Sequence changes in an antibody Fv directed at a clostridial DUF3783 protein

The target is a DUF3783 domain-containing protein from Clostridium.

Target sequence: MSDLNDKLLITYGLTNEEIDKLNEVFKNKVSKECIVIKDGMAKFKMKEIILGNEGNEGVEELPKEKVIIFNGLANSSLQNAIKAVRNNLEDKPILAAITPVSINWSFKFLLEHLIEEKKRFSK

Starting Fv, numbered sequentially along each chain: VH: EVQLVESGGGLVQPGGSLRLSCAASGFSRSPPVIHWVRQAPGKGLEWVASIDSHIDLTSYADSVKGRFTISADTSKNTAYLQMNSLRAEDTAVYYCARFVYPFMLAPQHELRIYWGQGTLVTVSS VL: DIQMTQSPSSLSASVGDRVTITCRASQSVYYFSLAWYQQKPGKAPKLLIYSDDILYSGVPSRFSGSRSGTDFTLTISSLQPEDFATYYCQQRSIDNILTFGQGTKVELK

The predicted pose of the binder on its target:
Amino acid sequence: MSDLNDKLLITYGLTNEEIDKLNEVFKNKVSKECIVIKDGMAKFKMKEIILGNEGNEGVEELPKEKVIIFNGLANSSLQNAIKAVRNNLEDKPILAAITPVSINWSFKFLLEHLIEEKKRFSK
Amino acid sequence: EVQLVESGGGLVQPGGSLRLSCAASGFSRSPPVIHWVRQAPGKGLEWVASIDSHIDLTSYADSVKGRFTISADTSKNTAYLQMNSLRAEDTAVYYCARFVYPFMLAPQHELRIYWGQGTLVTVSS
Amino acid sequence: DIQMTQSPSSLSASVGDRVTITCRASQSVYYFSLAWYQQKPGKAPKLLIYSDDILYSGVPSRFSGSRSGTDFTLTISSLQPEDFATYYCQQRSIDNILTFGQGTKVELK
Repeated sequence: MSDLNDKLLITYGLTNEEIDKLNEVFKNKVSKECIVIKDGMAKFKMKEIILGNEGNEGVEELPKEKVIIFNGLANSSLQNAIKAVRNNLEDKPILAAITPVSINWSFKFLLEHLIEEKKRFSK
Repeated sequence: EVQLVESGGGLVQPGGSLRLSCAASGFSRSPPVIHWVRQAPGKGLEWVASIDSHIDLTSYADSVKGRFTISADTSKNTAYLQMNSLRAEDTAVYYCARFVYPFMLAPQHELRIYWGQGTLVTVSS
Repeated sequence: DIQMTQSPSSLSASVGDRVTITCRASQSVYYFSLAWYQQKPGKAPKLLIYSDDILYSGVPSRFSGSRSGTDFTLTISSLQPEDFATYYCQQRSIDNILTFGQGTKVELK
């Protein structure tokens, strides 16, 4: 089994308090503490981020959104994870899961798609 | 309404070439991933080629590598399969399929998959 | 390359029967990578199950999918007359390579 199937939470734009809360809530449900995406990681493919790439490739100004991206959770666990986030965070971050398609996308490209999708369904 | 229309099939001699098209209409956004899948008479489904046009990722089945080329023109919402050096075993109905993946986890966000009606390619002397 | 071994290749069943079809991957695959299709003669395949076990919109709830490691199962809880067809599993790799099982023909007993 490759590291790509690891159970992970990948976050962007959350506060340290929110990240700490997620690490408490998901302690025994994921493989490690949250992967925290920073603006310098915008150009990295999601598979690189999952495998532990935390480098910095300069300054990239990304839209300010709170995002939680799940990896490696089966659908029943994912439903429970969604509820756990809703019950434990006051804000409502965009929730997503990595797919066989989006694993090849950069974080910037994925974020832009998530924001566009959120706008389409906002009323 | 979303529609996929394949065209370009027909009868061709071994060693010949054909170009298949998969024209899409009714999409509010261009799907990034397009697949060609074929089915020989009385046989199962066989994947042929894929393209993710957003990242220029192409993939081919071993049986067609070097002979077939997949491409996409996102401005025209059309995918192509150029088939060269055709063989009798390439005889099949060719389908295009387009996937629209939701990226957000929400009740109204669902995968949509669309298949064309298929176009018949016959390679025979 | 990943091979998908589907079994059985055919089965005979009566209306109301529980039907189980399995696919096994030759090696570990990314999760959410497996789909199940139904195909009737002369028609394009129709999606039943995607992302391992999610029921596609509009598909009757008698269809379900499950995953255990490299083993995938499609279940029809109570077979209906319209369910006599050929069923395929299909795996998508992270390289956008699709691999189909060889198919299972479900016939009226």

All structures and effects on binding described here are computed predictions, not measurements.

1. Heavy-chain Arg29, near the target's like-charged Arg120, changes to Val, alongside light-chain Ser33 to Tyr and Ile94 to Asp. Ser33 grazes target Pro100, while Ile94 contacts target Ile103 and Asn104. The design is predicted to bind far worse. Asp94 trades those contacts for a salt bridge with target Lys47. Tyr33 settles against target Pro100 while light-chain Tyr30 loses it and Thr99, suggesting crowding.

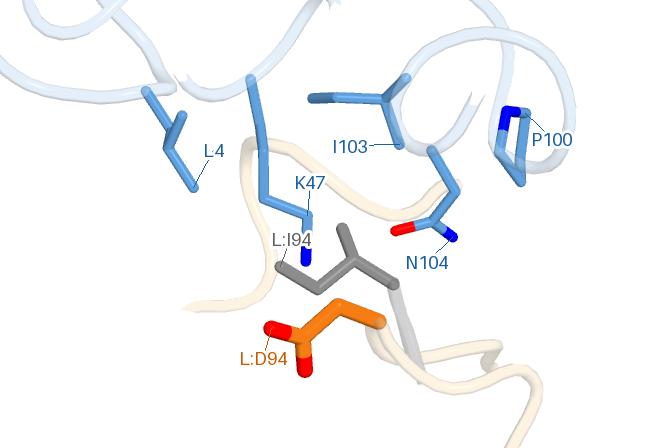
Light-chain Ile94 (gray) to Asp (orange), with target Lys47, Ile103 and Asn104 in blue. Throughout, dashed lines are the polar contacts of just the one model drawn; the text goes by what most predictions agree on, which may be fewer bonds.

2. Heavy-chain Asp52, hydrogen-bonded to target Trp105, changes to Ile, and heavy-chain Phe103, lying against target Trp105, Leu110 and His113, to His. Predicted binding is essentially unchanged. Ile52 makes no stable contact, and the new histidine loses target Leu110 but hydrogen-bonds to Thr99 and the Ala97 backbone, possibly in compensation.

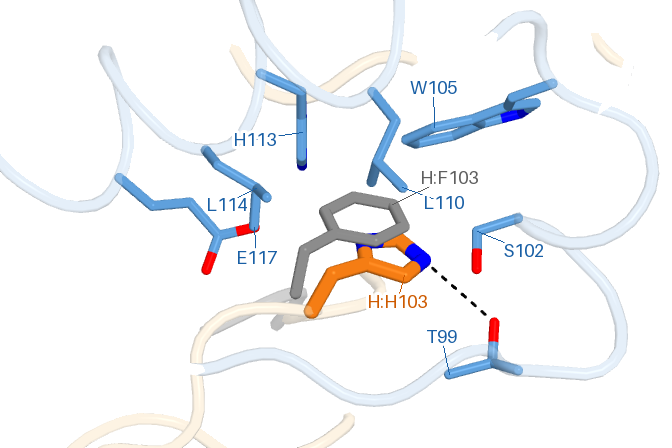
Heavy-chain Phe103 to His, with target Thr99, Trp105, Leu110 and His113.

3. Heavy-chain His109, which contacts target Glu117 and Phe121, changes to Arg. Light-chain Ser28, near target Asn5, and Arg92, against target Pro100 and Val101, both become Leu. The design is predicted to bind about as well as the parent sequence. Arg109 retains Phe121 and Leu92 retains Pro100, so the lost hydrogen bond to Glu117 appears dispensable.

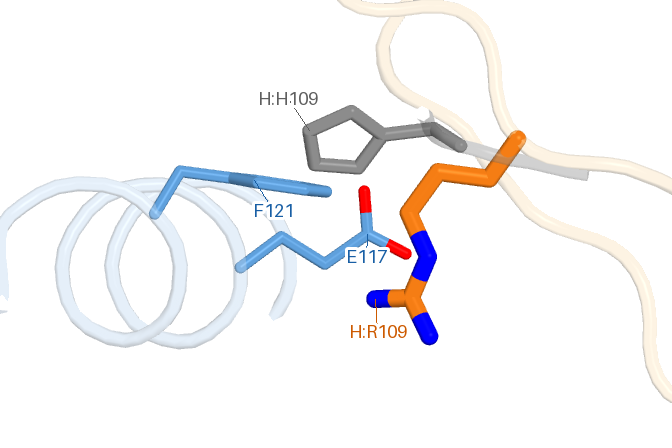
Heavy-chain His109 to Arg, with target Glu117 and Phe121.

4. Heavy-chain Met104, resting on target Ile94, Glu117 and Lys118, changes to His. Light-chain Phe32, against target Asn75 and Leu78, becomes His, and light-chain Ser33 becomes Met. A large predicted loss follows, although both histidines add hydrogen bonds. Met33 meets target Pro100 and light-chain Tyr30 again loses Thr99 and Pro100, suggesting that position 33 has little room.

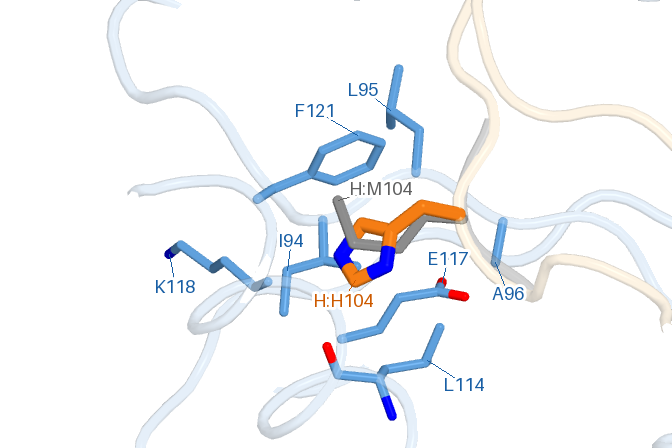
Heavy-chain Met104 to His, with target Ile94, Leu114, Glu117 and Lys118.

5. Heavy-chain Phe99, which has no stable target contact, changes to Glu, and light-chain Ile94, against target Ile103, to Thr. The pair is predicted to improve binding and enters the parent sequence. Thr94 keeps the old contacts, reaches target Leu4 and bonds through its backbone to target Lys47, which also forms a salt bridge with light-chain Asp95. The smaller threonine may seat this loop better, though Glu99, which grazes target Val101, could also contribute.

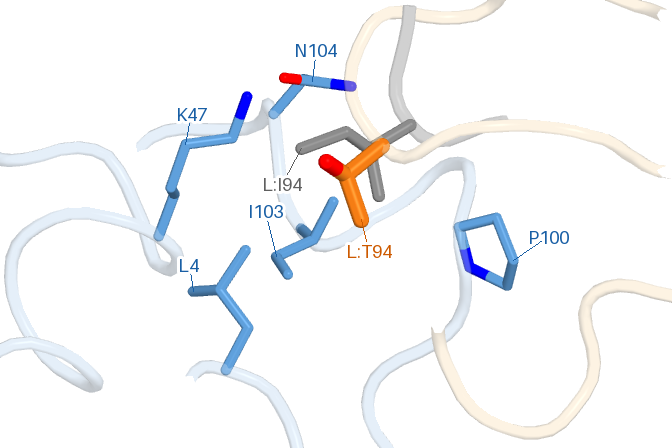
Light-chain Ile94 to Thr, with target Leu4, Lys47, Ile103 and Asn104.

6. Heavy-chain Val33, against target Val101, changes to Thr, and light-chain Ser93, grazing target Pro100, to Ile. The design is predicted to bind far worse. Thr33 only brushes Val101, Ile93 finds no stable partner, and light-chain Thr94 loses both backbone hydrogen bonds. Either a hydroxyl at a nonpolar contact or a disturbed light-chain loop could be responsible.

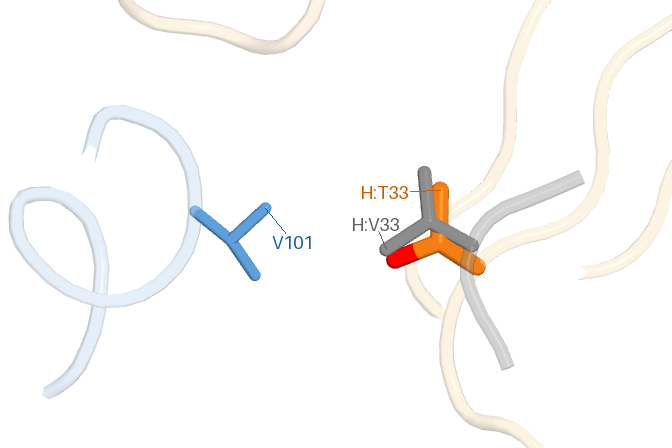
Heavy-chain Val33 to Thr, with target Val101.

7. Light-chain Tyr30, which touches target Leu4, Thr99, Pro100 and Ile103 and hydrogen-bonds to Asn71, changes to Leu. In the heavy chain, Ser30, without stable contacts, becomes Gly, and Ile55, against target Asn104 and Trp105, becomes Thr. These changes are predicted to impair binding. Thr55 exchanges Asn104 for target Phe109, and Leu30 loses Asn71 and Thr99, plausibly because it lacks tyrosine's reach and hydroxyl.

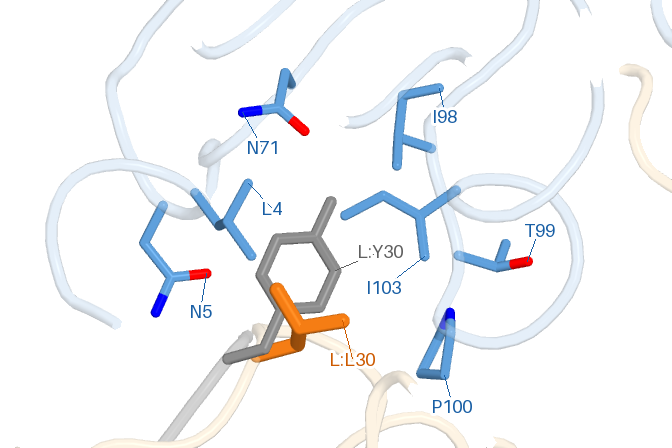
Light-chain Tyr30 to Leu, with target Leu4, Asn71, Thr99 and Pro100.

8. Heavy-chain Pro31, against target Trp105 and His113, changes to Tyr. Light-chain Tyr31, which contacts target Asn5, Asn71 through Leu73, and Ile98, becomes Val. Predicted binding holds level. The new tyrosine has no stable contact and the valine keeps only Gly72, but light-chain Tyr30 and Phe32 gain target Ile98 and Thr99, perhaps making up the difference.

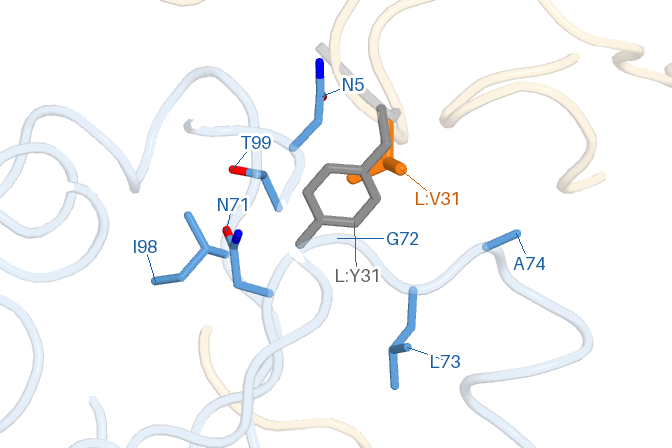
Light-chain Tyr31 to Val, with target Asn71, Gly72, Leu73 and Ile98.

9. The heavy chain receives Tyr101 to His, Pro102 to Ser and Ala106 to Arg. Tyr101 lies against target Thr99, Pro102 grazes target Glu117, and Ala106 has no stable contact. The result is a predicted gain, and this design becomes the parent sequence. His101 meets target Val101, and Arg106 covers target Phe121 in place of heavy-chain His109. Heavy-chain Phe103 and Pro107 gain backbone hydrogen bonds to target Ala97 and Gln79. Removing a proline may let the loop fit more closely, but no change is tested alone.

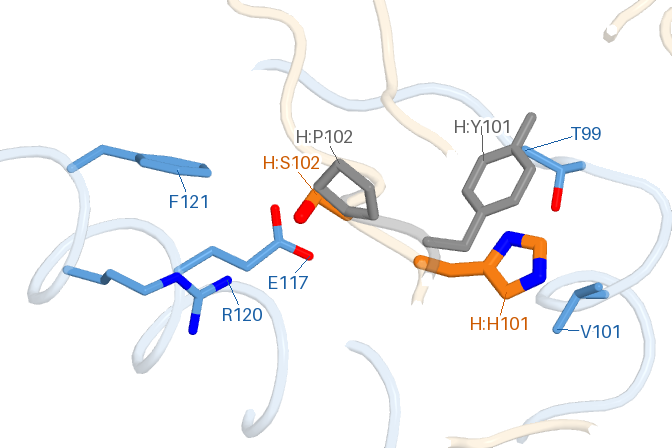
Heavy-chain Tyr101 to His and Pro102 to Ser, with target Thr99, Val101, Glu117 and Phe121.

10. Heavy-chain Ile55, against target Asn104 and Trp105, changes to Thr, and light-chain Tyr31, on the target's Gly72 loop, to His. Little difference in binding is predicted. Thr55 keeps Trp105, and His31 hydrogen-bonds to the target backbone at Gly72 and Ile98. The tolerance of Thr55 points toward the replacement of light-chain Tyr30 as the likelier cause of the loss in design 7.

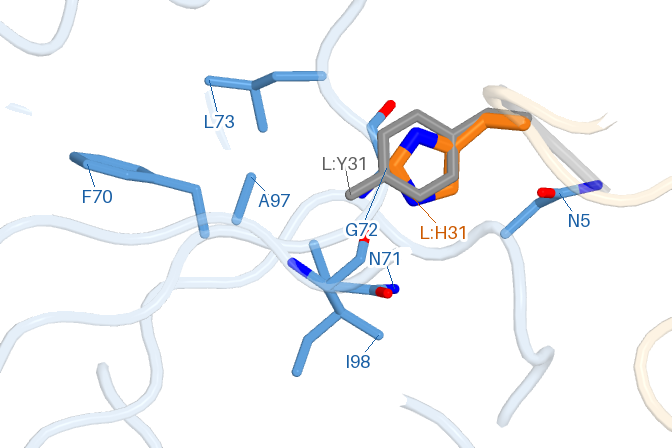
Light-chain Tyr31 to His, with target Asn5, Gly72 and Ile98.

11. Heavy-chain Met104, against target Ile94, Glu117, Lys118 and Phe121, changes to Phe. Light-chain Val29 and Tyr31, whose backbones bond to target Asn5, become Asn and Phe respectively. Binding is predicted to be greatly impaired. Phe104 and Asn29 preserve the old contacts, but Phe31 leaves the target's Gly72 loop and heavy-chain Phe103 loses its bond to target Ala97. A rigid ring at 104 or a polar residue at 29 may shift the binding loops.

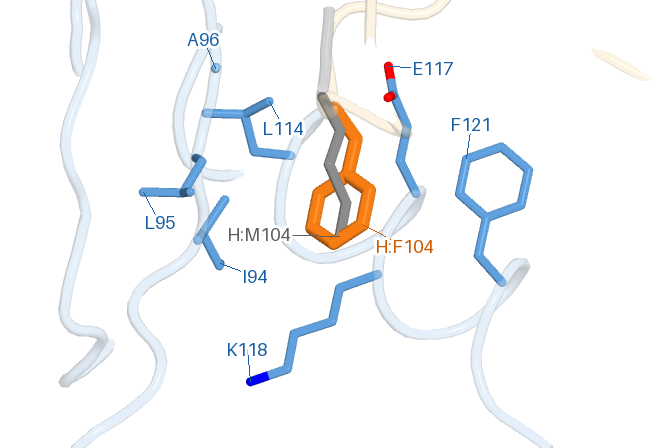
Heavy-chain Met104 to Phe, with target Ile94, Glu117, Lys118 and Phe121.

12. Heavy-chain Arg29, now without stable contacts, changes to Lys, and heavy-chain His54, against target Trp105 and Phe109, to Glu. Light-chain Asp95, paired with target Lys47, becomes Asn. The predicted effect is neutral. Glu54 retains Phe109, and Asn95 hydrogen-bonds to Lys47, suggesting that an uncharged polar partner suffices there.

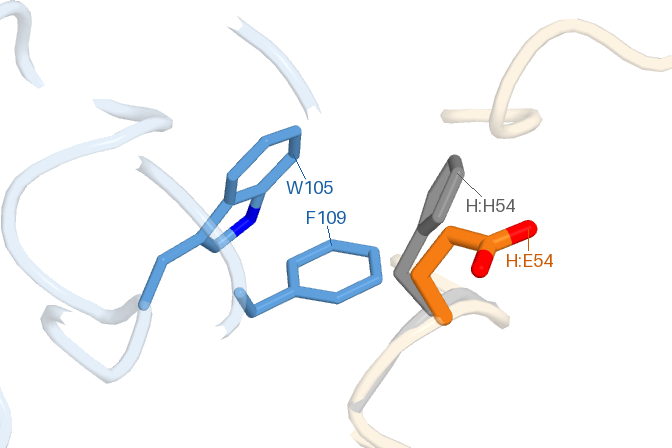
Heavy-chain His54 to Glu, with target Trp105 and Phe109.

13. Heavy-chain Leu105, nestled among target Phe70, Leu78, Ile82 and Leu95 through Ala97, changes to Tyr. Light-chain Ile54, against target Asn75, becomes Asn, and light-chain Thr94, against target Leu4 and Ile103, becomes Phe. The design is predicted to bind worse. Asn54 hydrogen-bonds to Asn75, but Phe94 loses the backbone bond to target Lys47, and Tyr105 loses Phe70, Ala96 and Ala97. This hydrophobic pocket probably suits leucine better than the longer, more polar tyrosine.

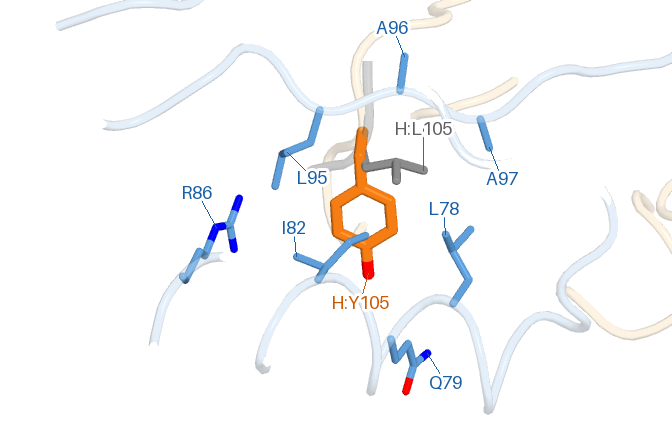
Heavy-chain Leu105 to Tyr, with target Leu78, Ile82 and Leu95.

14. Heavy-chain Glu99, grazing target Val101, changes to Val, and light-chain Val29, bonded through its backbone to target Asn5, to Ser. The predicted loss is large. Ser29 keeps that bond and Val99 has no stable contact, so direct contacts explain little. Heavy-chain backbone bonds to target Ala97 and Gln79 disappear, hinting at altered loop shape. As in design 11, a polar residue at light-chain position 29 is also suspect.

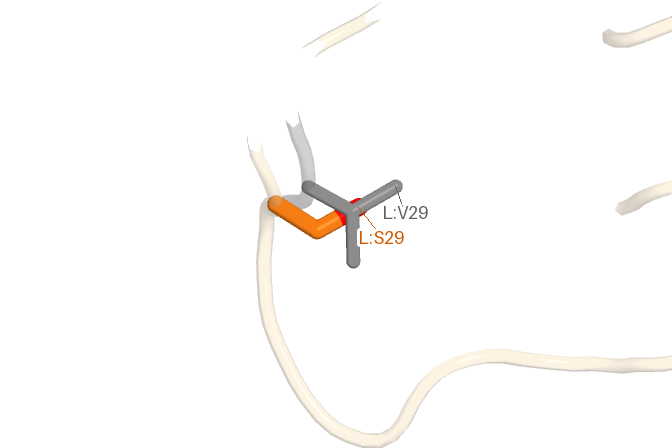
Light-chain Val29 to Ser, with no target residue near enough to be shown.

15. Heavy-chain Arg29, without stable contacts, changes to Asp. Light-chain Tyr31, on the target's Gly72 loop, becomes Ser, and light-chain Ile54, against target Asn75, becomes Leu. Predicted binding stays about the same. Asp29 grazes target Arg120, Leu54 keeps Asn75, and Ser31 leaves the loop while adding a hydrogen bond to target Asn5, again suggesting that the ring is optional.

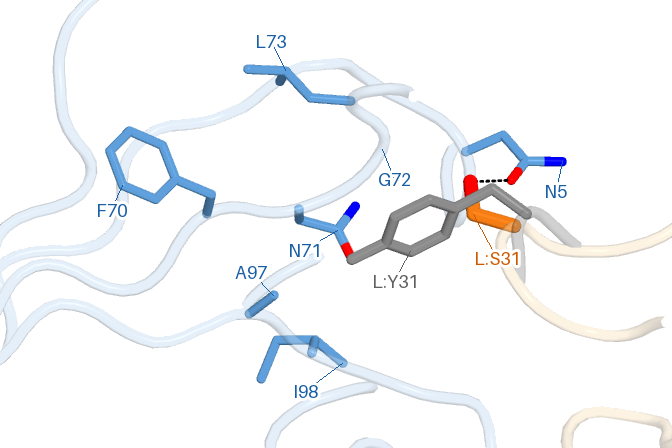
Light-chain Tyr31 to Ser, with target Asn5, Gly72 and Ile98.

16. Heavy-chain Met104, between target Ile94 and the helix bearing Glu117, and light-chain Tyr31, on the target's Gly72 loop, both change to Val. No appreciable shift in binding is predicted. Val31 keeps only Gly72, while Val104 touches target Leu114, Glu117 and Phe121 and retains its backbone bond to Glu117. A smaller aliphatic residue thus seems adequate beside this helix.

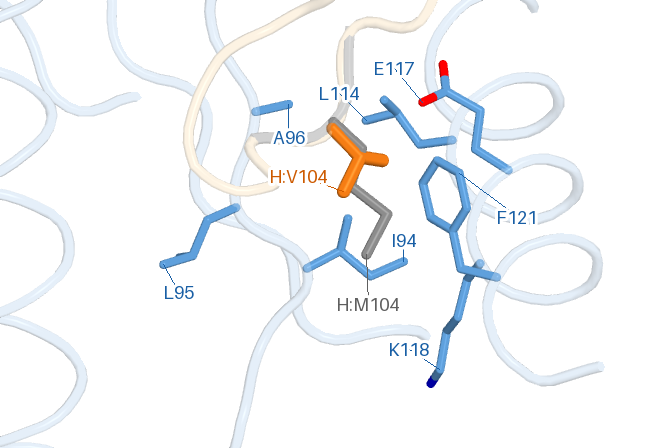
Heavy-chain Met104 to Val, with target Ile94, Leu114, Glu117 and Phe121.

Design 9 is the best overall and is predicted to bind far better than the starting Fv. It carries heavy-chain Phe99 to Glu, Tyr101 to His, Pro102 to Ser and Ala106 to Arg, with light-chain Ile94 to Thr.

Final sequence: VH: EVQLVESGGGLVQPGGSLRLSCAASGFSRSPPVIHWVRQAPGKGLEWVASIDSHIDLTSYADSVKGRFTISADTSKNTAYLQMNSLRAEDTAVYYCAREVHSFMLRPQHELRIYWGQGTLVTVSS VL: DIQMTQSPSSLSASVGDRVTITCRASQSVYYFSLAWYQQKPGKAPKLLIYSDDILYSGVPSRFSGSRSGTDFTLTISSLQPEDFATYYCQQRSTDNILTFGQGTKVELK

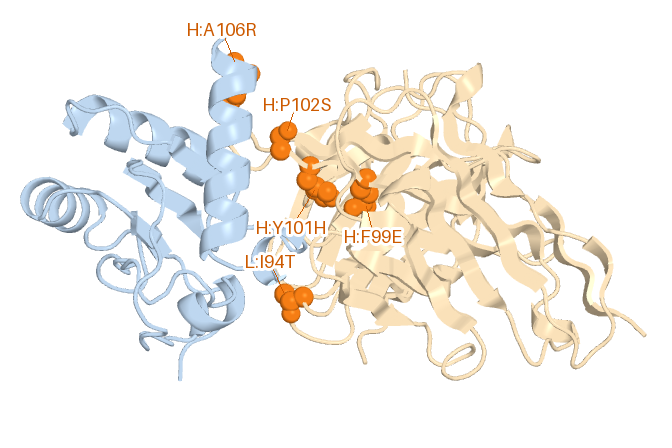
The final complex, with the target in pale blue, the binder in pale orange and side chains that differ from the start as orange spheres.

The predictions favor a third heavy-chain binding loop whose backbone bonds to target Leu95, Ala97, Glu117 and Gln79. Within it, they favor Phe or His at 103, an aliphatic residue at 104 and Leu at 105 in the hydrophobic pocket. Heavy-chain His101, Ser102 and Arg106 are supported as a group, as is heavy-chain Glu99 with light-chain Thr94. On the light chain, they favor Tyr30 spanning target Asn71 and Pro100, and accept Asp or Asn at 95 facing target Lys47 and Tyr, His, Val or Ser at 31.

The predictions disfavor bulk at light-chain 33 and 93, polar residues at light-chain 29 and heavy-chain 33, Asp or Phe at light-chain 94, and aromatic rings at heavy-chain 104 and 105. Each of these preferences is inferred from combined changes. Added hydrogen bonds or salt bridges do not ensure a predicted gain, particularly when neighboring residues lose their packing.